# Interface edits in a minibinder against an Actinomycetota SseB N-terminal domain-containing protein

Target sequence: MVHSLPHIDGRNLLGEKRRIPADLPADRTFVIAAFLQHQQGAVDRWISALSERGVADSPLDPTFTGKNIVLEFPVLGSKWSFVQRRIDGGMAAHIKIPRVLARTWTFYTNVDQFCRTAGITTKNQVSAMALDKSGTILSMVTGEVNDERISQLMDIEHE

Starting minibinder, 72 residues: DNFGAYDVLLKHLQRLYAKARKAGDKSVMRKATSIMRKFKKLRAANPPDAEDKLFELWRELLAAEAEFKANQ

The two are predicted to dock like this:
């Protein structure tokens, strides 16, 4: 079965509006979706591993050419949208690094429906996915990065 | 922990109390103290409905902040 990210509106941690799929910035966008704050270590390790293999790790990377990039998506329940600016502000104040703020897109949405649409079967681990410009999920792996999983995620033709 | 919703609430609550104390707003000080007691019990107990209760504490904080602003 083919899955796609849902059509949803969010913001990066610089406060800029970001729409999926319209604002996906590359021919191949990798996304690390996280649902719990303690998953940040796994997110960081995925991004580091992808960056070591030549994937741009921020829209603000001056060497980014639009070929491939990795983003991180904190996904929160829509009930929290009434304080989203405070929650996002807390993350931004902790991170402080503009290139990390730009690559981090927060979504306040129906989390269960987000997961069903994307084919994510658990929120207890991160989900790493490869997207085309339309938001179609070309490959997805769940859990901690390792050589097998990152090879699987990246084992698609480059343009 | 909803990406730091506990820690962010605590930070804003402490800020509100400090502002209310400096302004002499005893009504808002009492409300902030009440929210703080509930927050401490919630964090310690970590009940199955902790997220719903945390959500209600956020609503109480926003109401107390609105009262403080109206009093200025």
């Amino acid at each position: 079965m083919v899955h796609s990210l849902p059509h949803i509106d969010g913001r990066n941690l610089l406060g800029e509006k970001r729409r999926i799929p319209a604002d996906l910035p590359a021919d191949r966008t990798f996304v690390i979706a996280a649902f719990l704050q303690h998953q940040q270590g796994a997110v960081d390790r995925w991004i580091s591993a992808l960056s070591e293999r030549g994937v741009a790790d921020s829209p603000l990377d001056p060497t980014f050419t639009g070929k491939n990039i990795v983003l991180e998506f904190p996904v929160l329940g829509s009930k929290w949208s009434f304080v989203q600016r405070r929650i996002d502000g807390g993350m931004a104040a902790h991170i402080k690094i503009p290139r990390v703020l730009a690559r981090t897109w927060t979504f306040y949405t129906n989390v269960d429906q987000f997961c069903r649409t994307a084919g994510i079967t658990t929120k207890n681990q991160v989900s790493a996915m490869a997207l085309d410009k339309s938001g179609t999920i070309l490959s997805m792996v769940t859990g901690e990065v390792n050589d097998e999983r990152i090879s699987q995620l990246m084992d698609i033709e480059h343009e | 922990d909803n990406f730091g919703a506990y820690d962010v609430l605590l930070k804003h609550l402490q800020r509100l109390y400090a502002k209310a104390r400096k302004a002499g707003d005893k009504s808002v000080m009492r409300k902030a103290t009440s929210i703080m007691r509930k927050f401490k019990k919630l964090r310690a107990a970590n009940p199955p409905d902790a997220e719903d209760k945390l959500f209600e504490l956020w609503r109480e904080l926003l109401a107390a902040e609105a009262e403080f602003k109206a009093n200025q």

The site on the target, an SseB N-terminal domain-containing protein, had two parts. In one, Phe3 of the binder's N-terminal loop rested against target Ala34, Phe35, Leu36, Gln37, Pro74, Leu76 and Met91, while binder Asp1 and Gly4 hydrogen-bonded to Gln37. In the other, binder helices 1 and 3 covered target Lys79, Trp80, Phe82, Val83 and Arg86, with salt bridges from binder Asp52 to Lys79 and binder Glu65 to Arg86.

All structures and outcomes described here were computed, not measured.

## p.His12Gln

Put simply, p.His12Gln was predicted to leave the binder holding the target about as tightly as before. In helix 1, binder His12 had rested against target Arg86, and Gln12 hydrogen-bonded to it instead, apparently an even exchange. The edit was not kept.

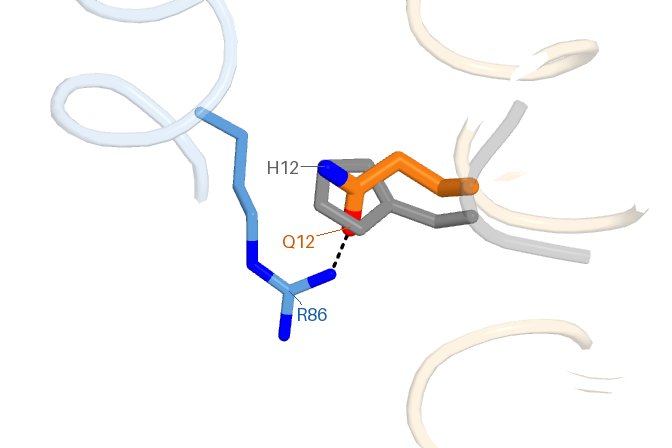
The p.His12Gln edit beside target Arg86, with the old side chain in gray, the new in orange and the target in blue. Here and below, any dashes link polar atoms that lie close in one sampled model; only those that persist from model to model count as bonds in the text.

## p.Phe3Trp

The modelled interaction between the target and the p.Phe3Trp mutant was essentially unaffected. The indole met the same largely hydrophobic target patch as the phenyl ring, suggesting room for a larger aromatic group but little to gain from it. The parent retained Phe3.

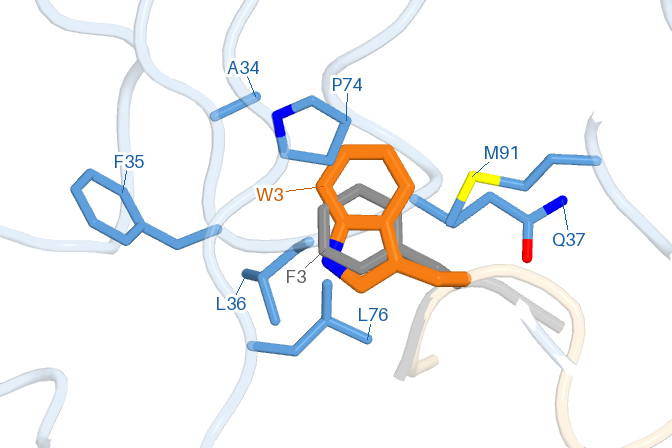
The p.Phe3Trp edit among target Ala34, Phe35, Leu36, Gln37, Pro74, Leu76 and Met91.

## p.Val8Thr

The p.Val8Thr edit boosted predicted affinity for the target. Threonine, a similarly shaped residue with a hydroxyl in place of a methyl, preserved this helix 1 position's contact with target Arg86. Binder Leu62 also gained a contact with target Val83, so a subtle adjustment in packing may have contributed. This mutant became the parent.

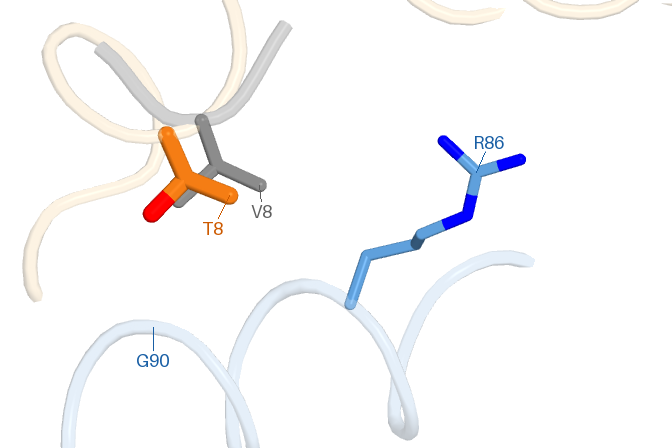
The p.Val8Thr edit near target Arg86 and Gly90.

## p.Phe39Ser

In the predictions, p.Phe39Ser appeared beneficial to binding. Neither the aromatic residue nor its small polar replacement made a lasting target contact from helix 2, and binder Thr8 lost its contact with target Arg86. The contacts did not explain the gain. The edit was carried forward alongside p.Val8Thr.

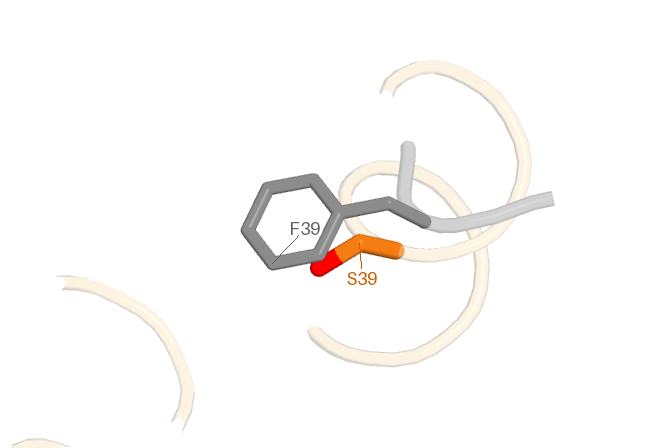
The p.Phe39Ser edit, with no target residue close enough to be drawn.

## p.His12Gln on the p.Val8Thr/p.Phe39Ser parent

Versus the new parent, p.His12Gln was predicted to bind about equally well. Binder Gln12 now both lay against target Arg86 and hydrogen-bonded to it. The added bond may have been worth little because water competes for such polar groups. His12 stayed.

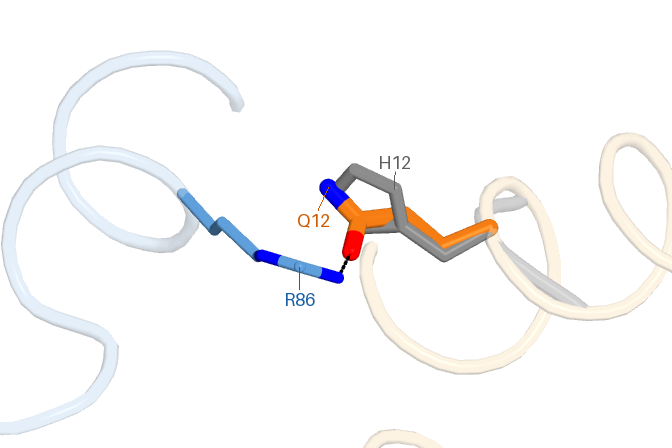
The p.His12Gln edit next to target Arg86.

## p.Asp1His

The p.Asp1His edit made the binder hold the target less tightly in the model. At the binder's N-terminus, Asp1 had contacted target Leu36 and Gln37 and hydrogen-bonded to the backbone of Gln37 and His38. Histidine only grazed this region, and binder Glu51 lost contact with target Lys79. A compact carboxylate is a good acceptor for backbone amides, a role the imidazole probably could not fill. The edit was discarded.

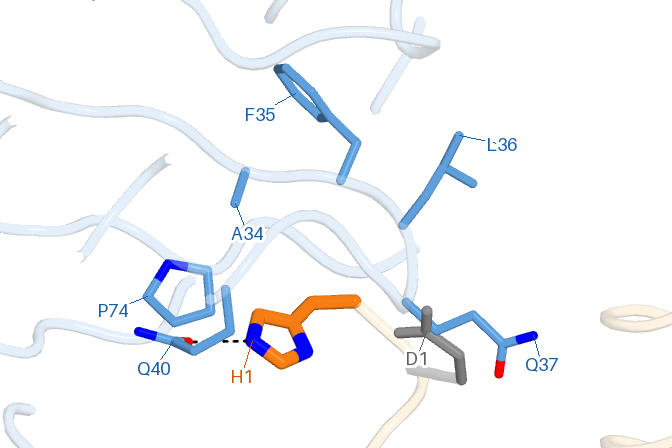
The p.Asp1His edit near target Phe35, Leu36, Gln37 and Gln40, with the old binder superimposed on the new pose.

## p.Gly4Asn

The computed interaction between the target and the p.Gly4Asn mutant suffered. The backbone hydrogen bond from binder Gly4 to target Gln37 disappeared, and Asn4 merely brushed target Gln37, Met91 and His94. Glycine's small size and conformational freedom may have let the loop approach closely enough to form that bond. Gly4 was retained.

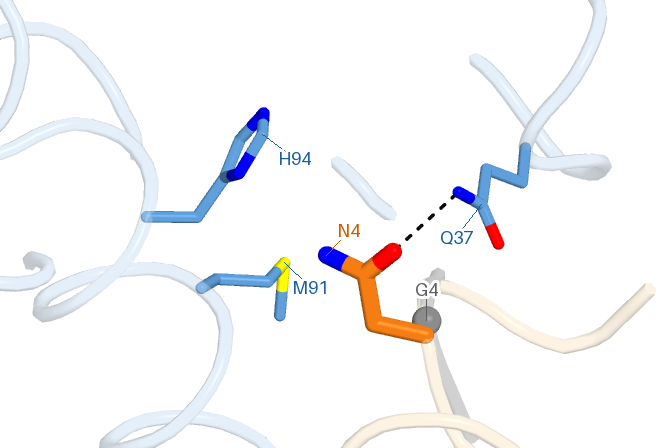
The p.Gly4Asn edit with target Gln37, Met91 and His94.

## p.Arg59Lys

The p.Arg59Lys edit left predicted affinity about unchanged. In binder helix 3, lysine lay against target Phe82 as arginine had, consistent with both offering a long aliphatic stem. The edit was not adopted.

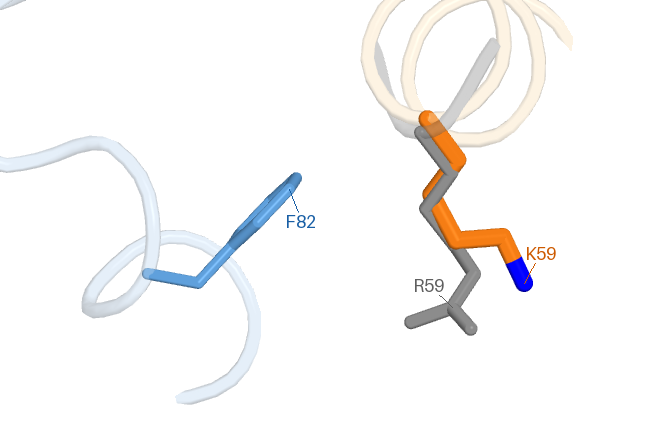
The p.Arg59Lys edit beside target Phe82.

## p.Arg59Val

The p.Arg59Val edit appeared inconsequential for modelled binding. Although short and uncharged, valine still reached target Phe82. Together with the lysine mutant, this suggested that binder position 59 needed neither length nor positive charge. The parent was unchanged.

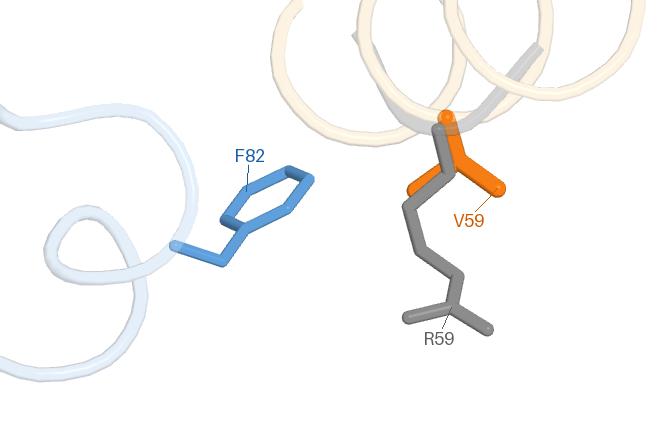
The p.Arg59Val edit beside target Phe82.

## p.Leu62Tyr

Versus the parent, p.Leu62Tyr was predicted to bind worse. In helix 3, tyrosine kept leucine's contacts with target Phe82 and Val83 and also reached Arg86. Binder Thr8 regained contact with Arg86, but binder Arg59 lost Phe82. The bulkier, more polar ring may have fitted this hydrophobic surface less well despite its longer reach. Leu62 was kept.

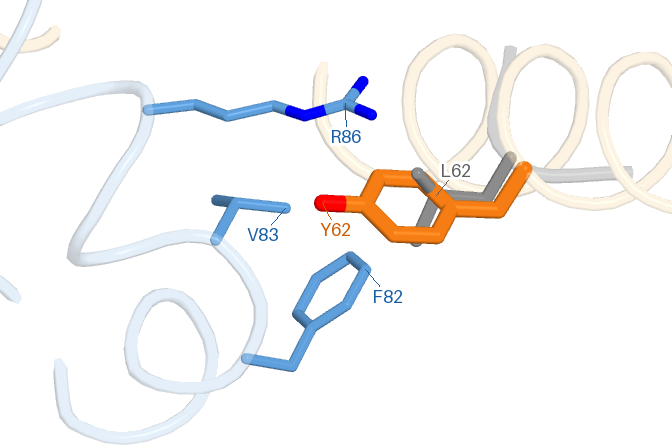
The p.Leu62Tyr edit with target Phe82, Val83 and Arg86.

## p.Glu51Arg

Put simply, p.Glu51Arg was predicted to make the binder hold the target far less tightly. In helix 3, binder Glu51 had lain against target Lys79 and Trp80 and hydrogen-bonded to Trp80. The mutant could not be placed reliably on the target, leaving its contacts unknown. Losing a hydrogen-bond acceptor and bringing positive charge near Lys79 were both plausible causes. The edit was dropped.

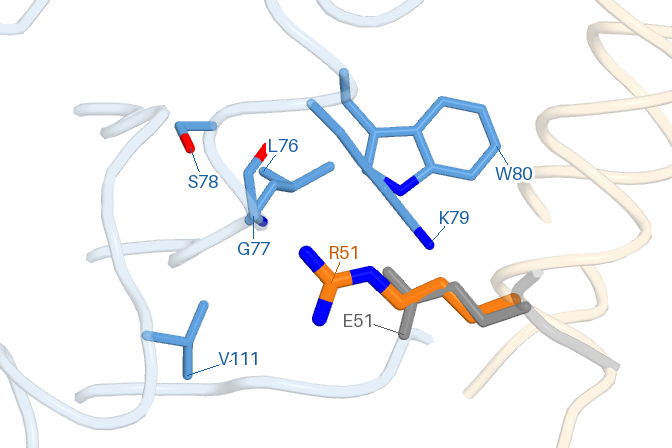
The p.Glu51Arg mutant superimposed on the earlier design's pose, near target Leu76, Lys79 and Trp80.

## p.Glu65Asp

The predicted interaction between the target and the p.Glu65Asp mutant suffered greatly. Binder Glu65 had formed a salt bridge from helix 3 to target Arg86, whereas aspartate scarcely reached that residue. Because the charge was conserved, the loss of one methylene of length was the likely cause. Glu65 was retained.

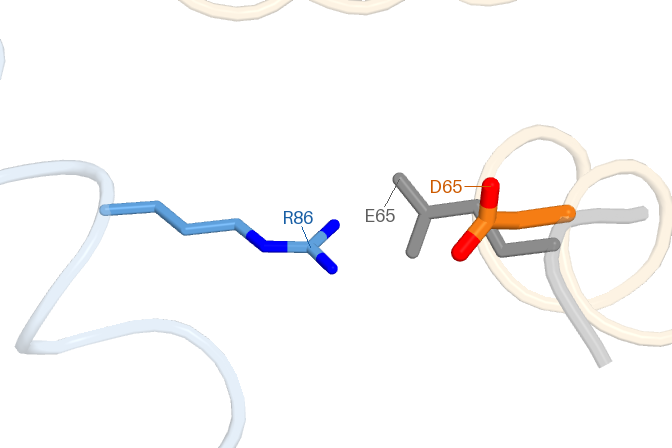
The p.Glu65Asp edit opposite target Arg86.

## p.Asp1Ala

The p.Asp1Ala edit compromised computed affinity. Alanine lost the hydrogen bonds to the target backbone and made only glancing contact with target Gln40. Binder Phe3 also lost target Met91, binder Gly4 its bond to target Gln37, and binder Glu51 its contact with target Lys79. Taken with the histidine mutant, this suggested that the Asp1 carboxylate held the loop in place. The edit was not kept.

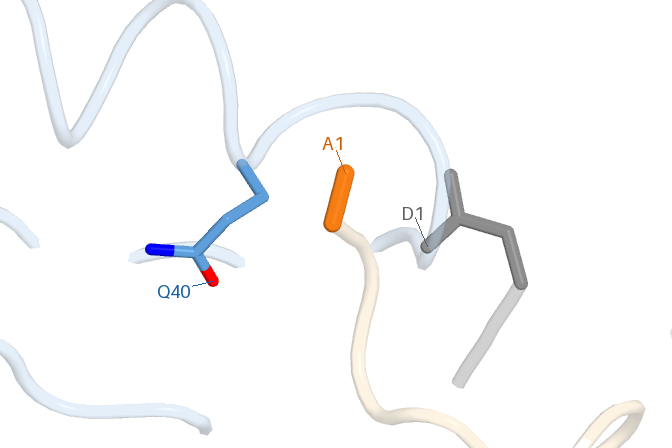
The p.Asp1Ala edit near target Gln40, with the old binder superimposed on the new pose.

## p.Glu51Val

The p.Glu51Val edit appeared severely detrimental to predicted binding. As with arginine, no dependable binding arrangement emerged. Since valine is neutral, repulsion from target Lys79 could not explain both results. The shared loss of the carboxylate and its hydrogen bond to target Trp80 was the more likely reason. Glu51 stayed.

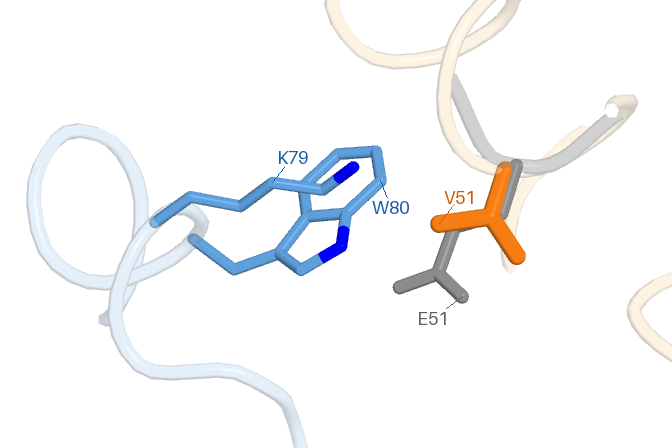
The p.Glu51Val mutant superimposed on the earlier design's pose, near target Lys79 and Trp80.

## p.Phe55Ile

Versus the parent, p.Phe55Ile was predicted to bind far better. In helix 3, isoleucine contacted target Lys79, Trp80 and Phe82, just as phenylalanine had. Contacts seen in the starting design but absent from the parent returned: binder Ala5 with target Trp80, and binder Trp58 with target Phe82. The smaller, branched side chain may have let both helices settle around these target rings. This mutant became the parent.

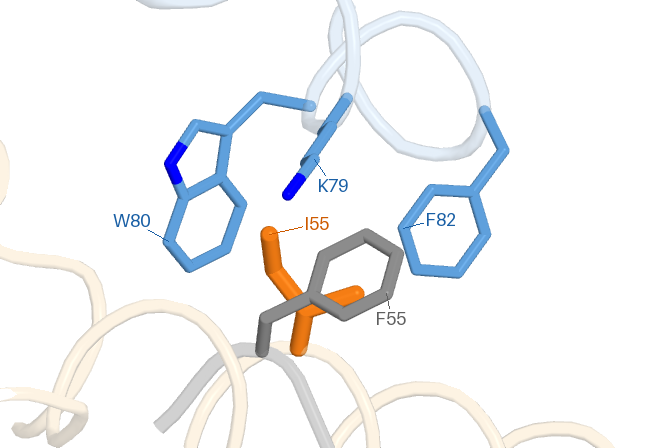
The p.Phe55Ile edit among target Lys79, Trp80 and Phe82.

## p.Phe3Val

The p.Phe3Val edit loosened the binder's predicted hold on the target. Valine lost the entire patch that Phe3 had occupied and lay against target His94 instead. Binder Asp1 lost its hydrogen bonds to the backbone of target Gln37 and His38, and binder Asn2 lost contact with target Trp80. Unlike tryptophan, valine was probably too small to anchor the loop. The edit was discarded.

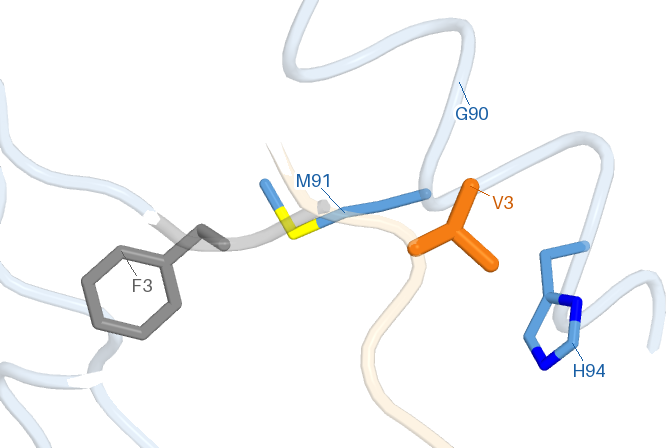
The p.Phe3Val edit near target Gly90, Met91 and His94, with the old binder superimposed on the new pose.

## p.Val8Thr/p.Phe39Ser/p.Phe55Ile and the target's preferences

The best design was p.Val8Thr/p.Phe39Ser/p.Phe55Ile. It had a confidently modelled interface and was predicted to bind far better than the starting design.

Final sequence: DNFGAYDTLLKHLQRLYAKARKAGDKSVMRKATSIMRKSKKLRAANPPDAEDKLIELWRELLAAEAEFKANQ

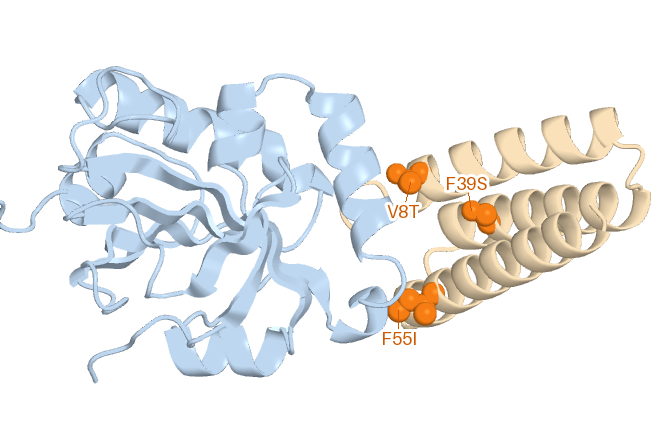
The final complex, with the target in pale blue, the binder in pale orange and the p.Val8Thr/p.Phe39Ser/p.Phe55Ile side chains as orange spheres.

In the binder's N-terminal loop, the predictions favored an aromatic residue at position 3 for the hydrophobic patch, Asp1 for the backbone of target Gln37 and His38, and glycine at position 4. In binder helix 3, they favored Glu51 beside target Trp80, the full reach of Glu65 toward target Arg86, and aliphatic side chains at positions 55 and 62 around target Phe82. Binder Asp52, Leu54 and Trp58 also formed part of this face but were never varied. Binder Thr8 and Ser39 were favored for less clear reasons, while positions 12 and 59 tolerated the replacements tried.

The changes the predictions disfavored in the binder were removing the carboxylate at position 1 or 51, shortening it at 65, shrinking the ring at 3 to valine, replacing Gly4 with asparagine, and using the bulkier phenylalanine at 55 or tyrosine at 62.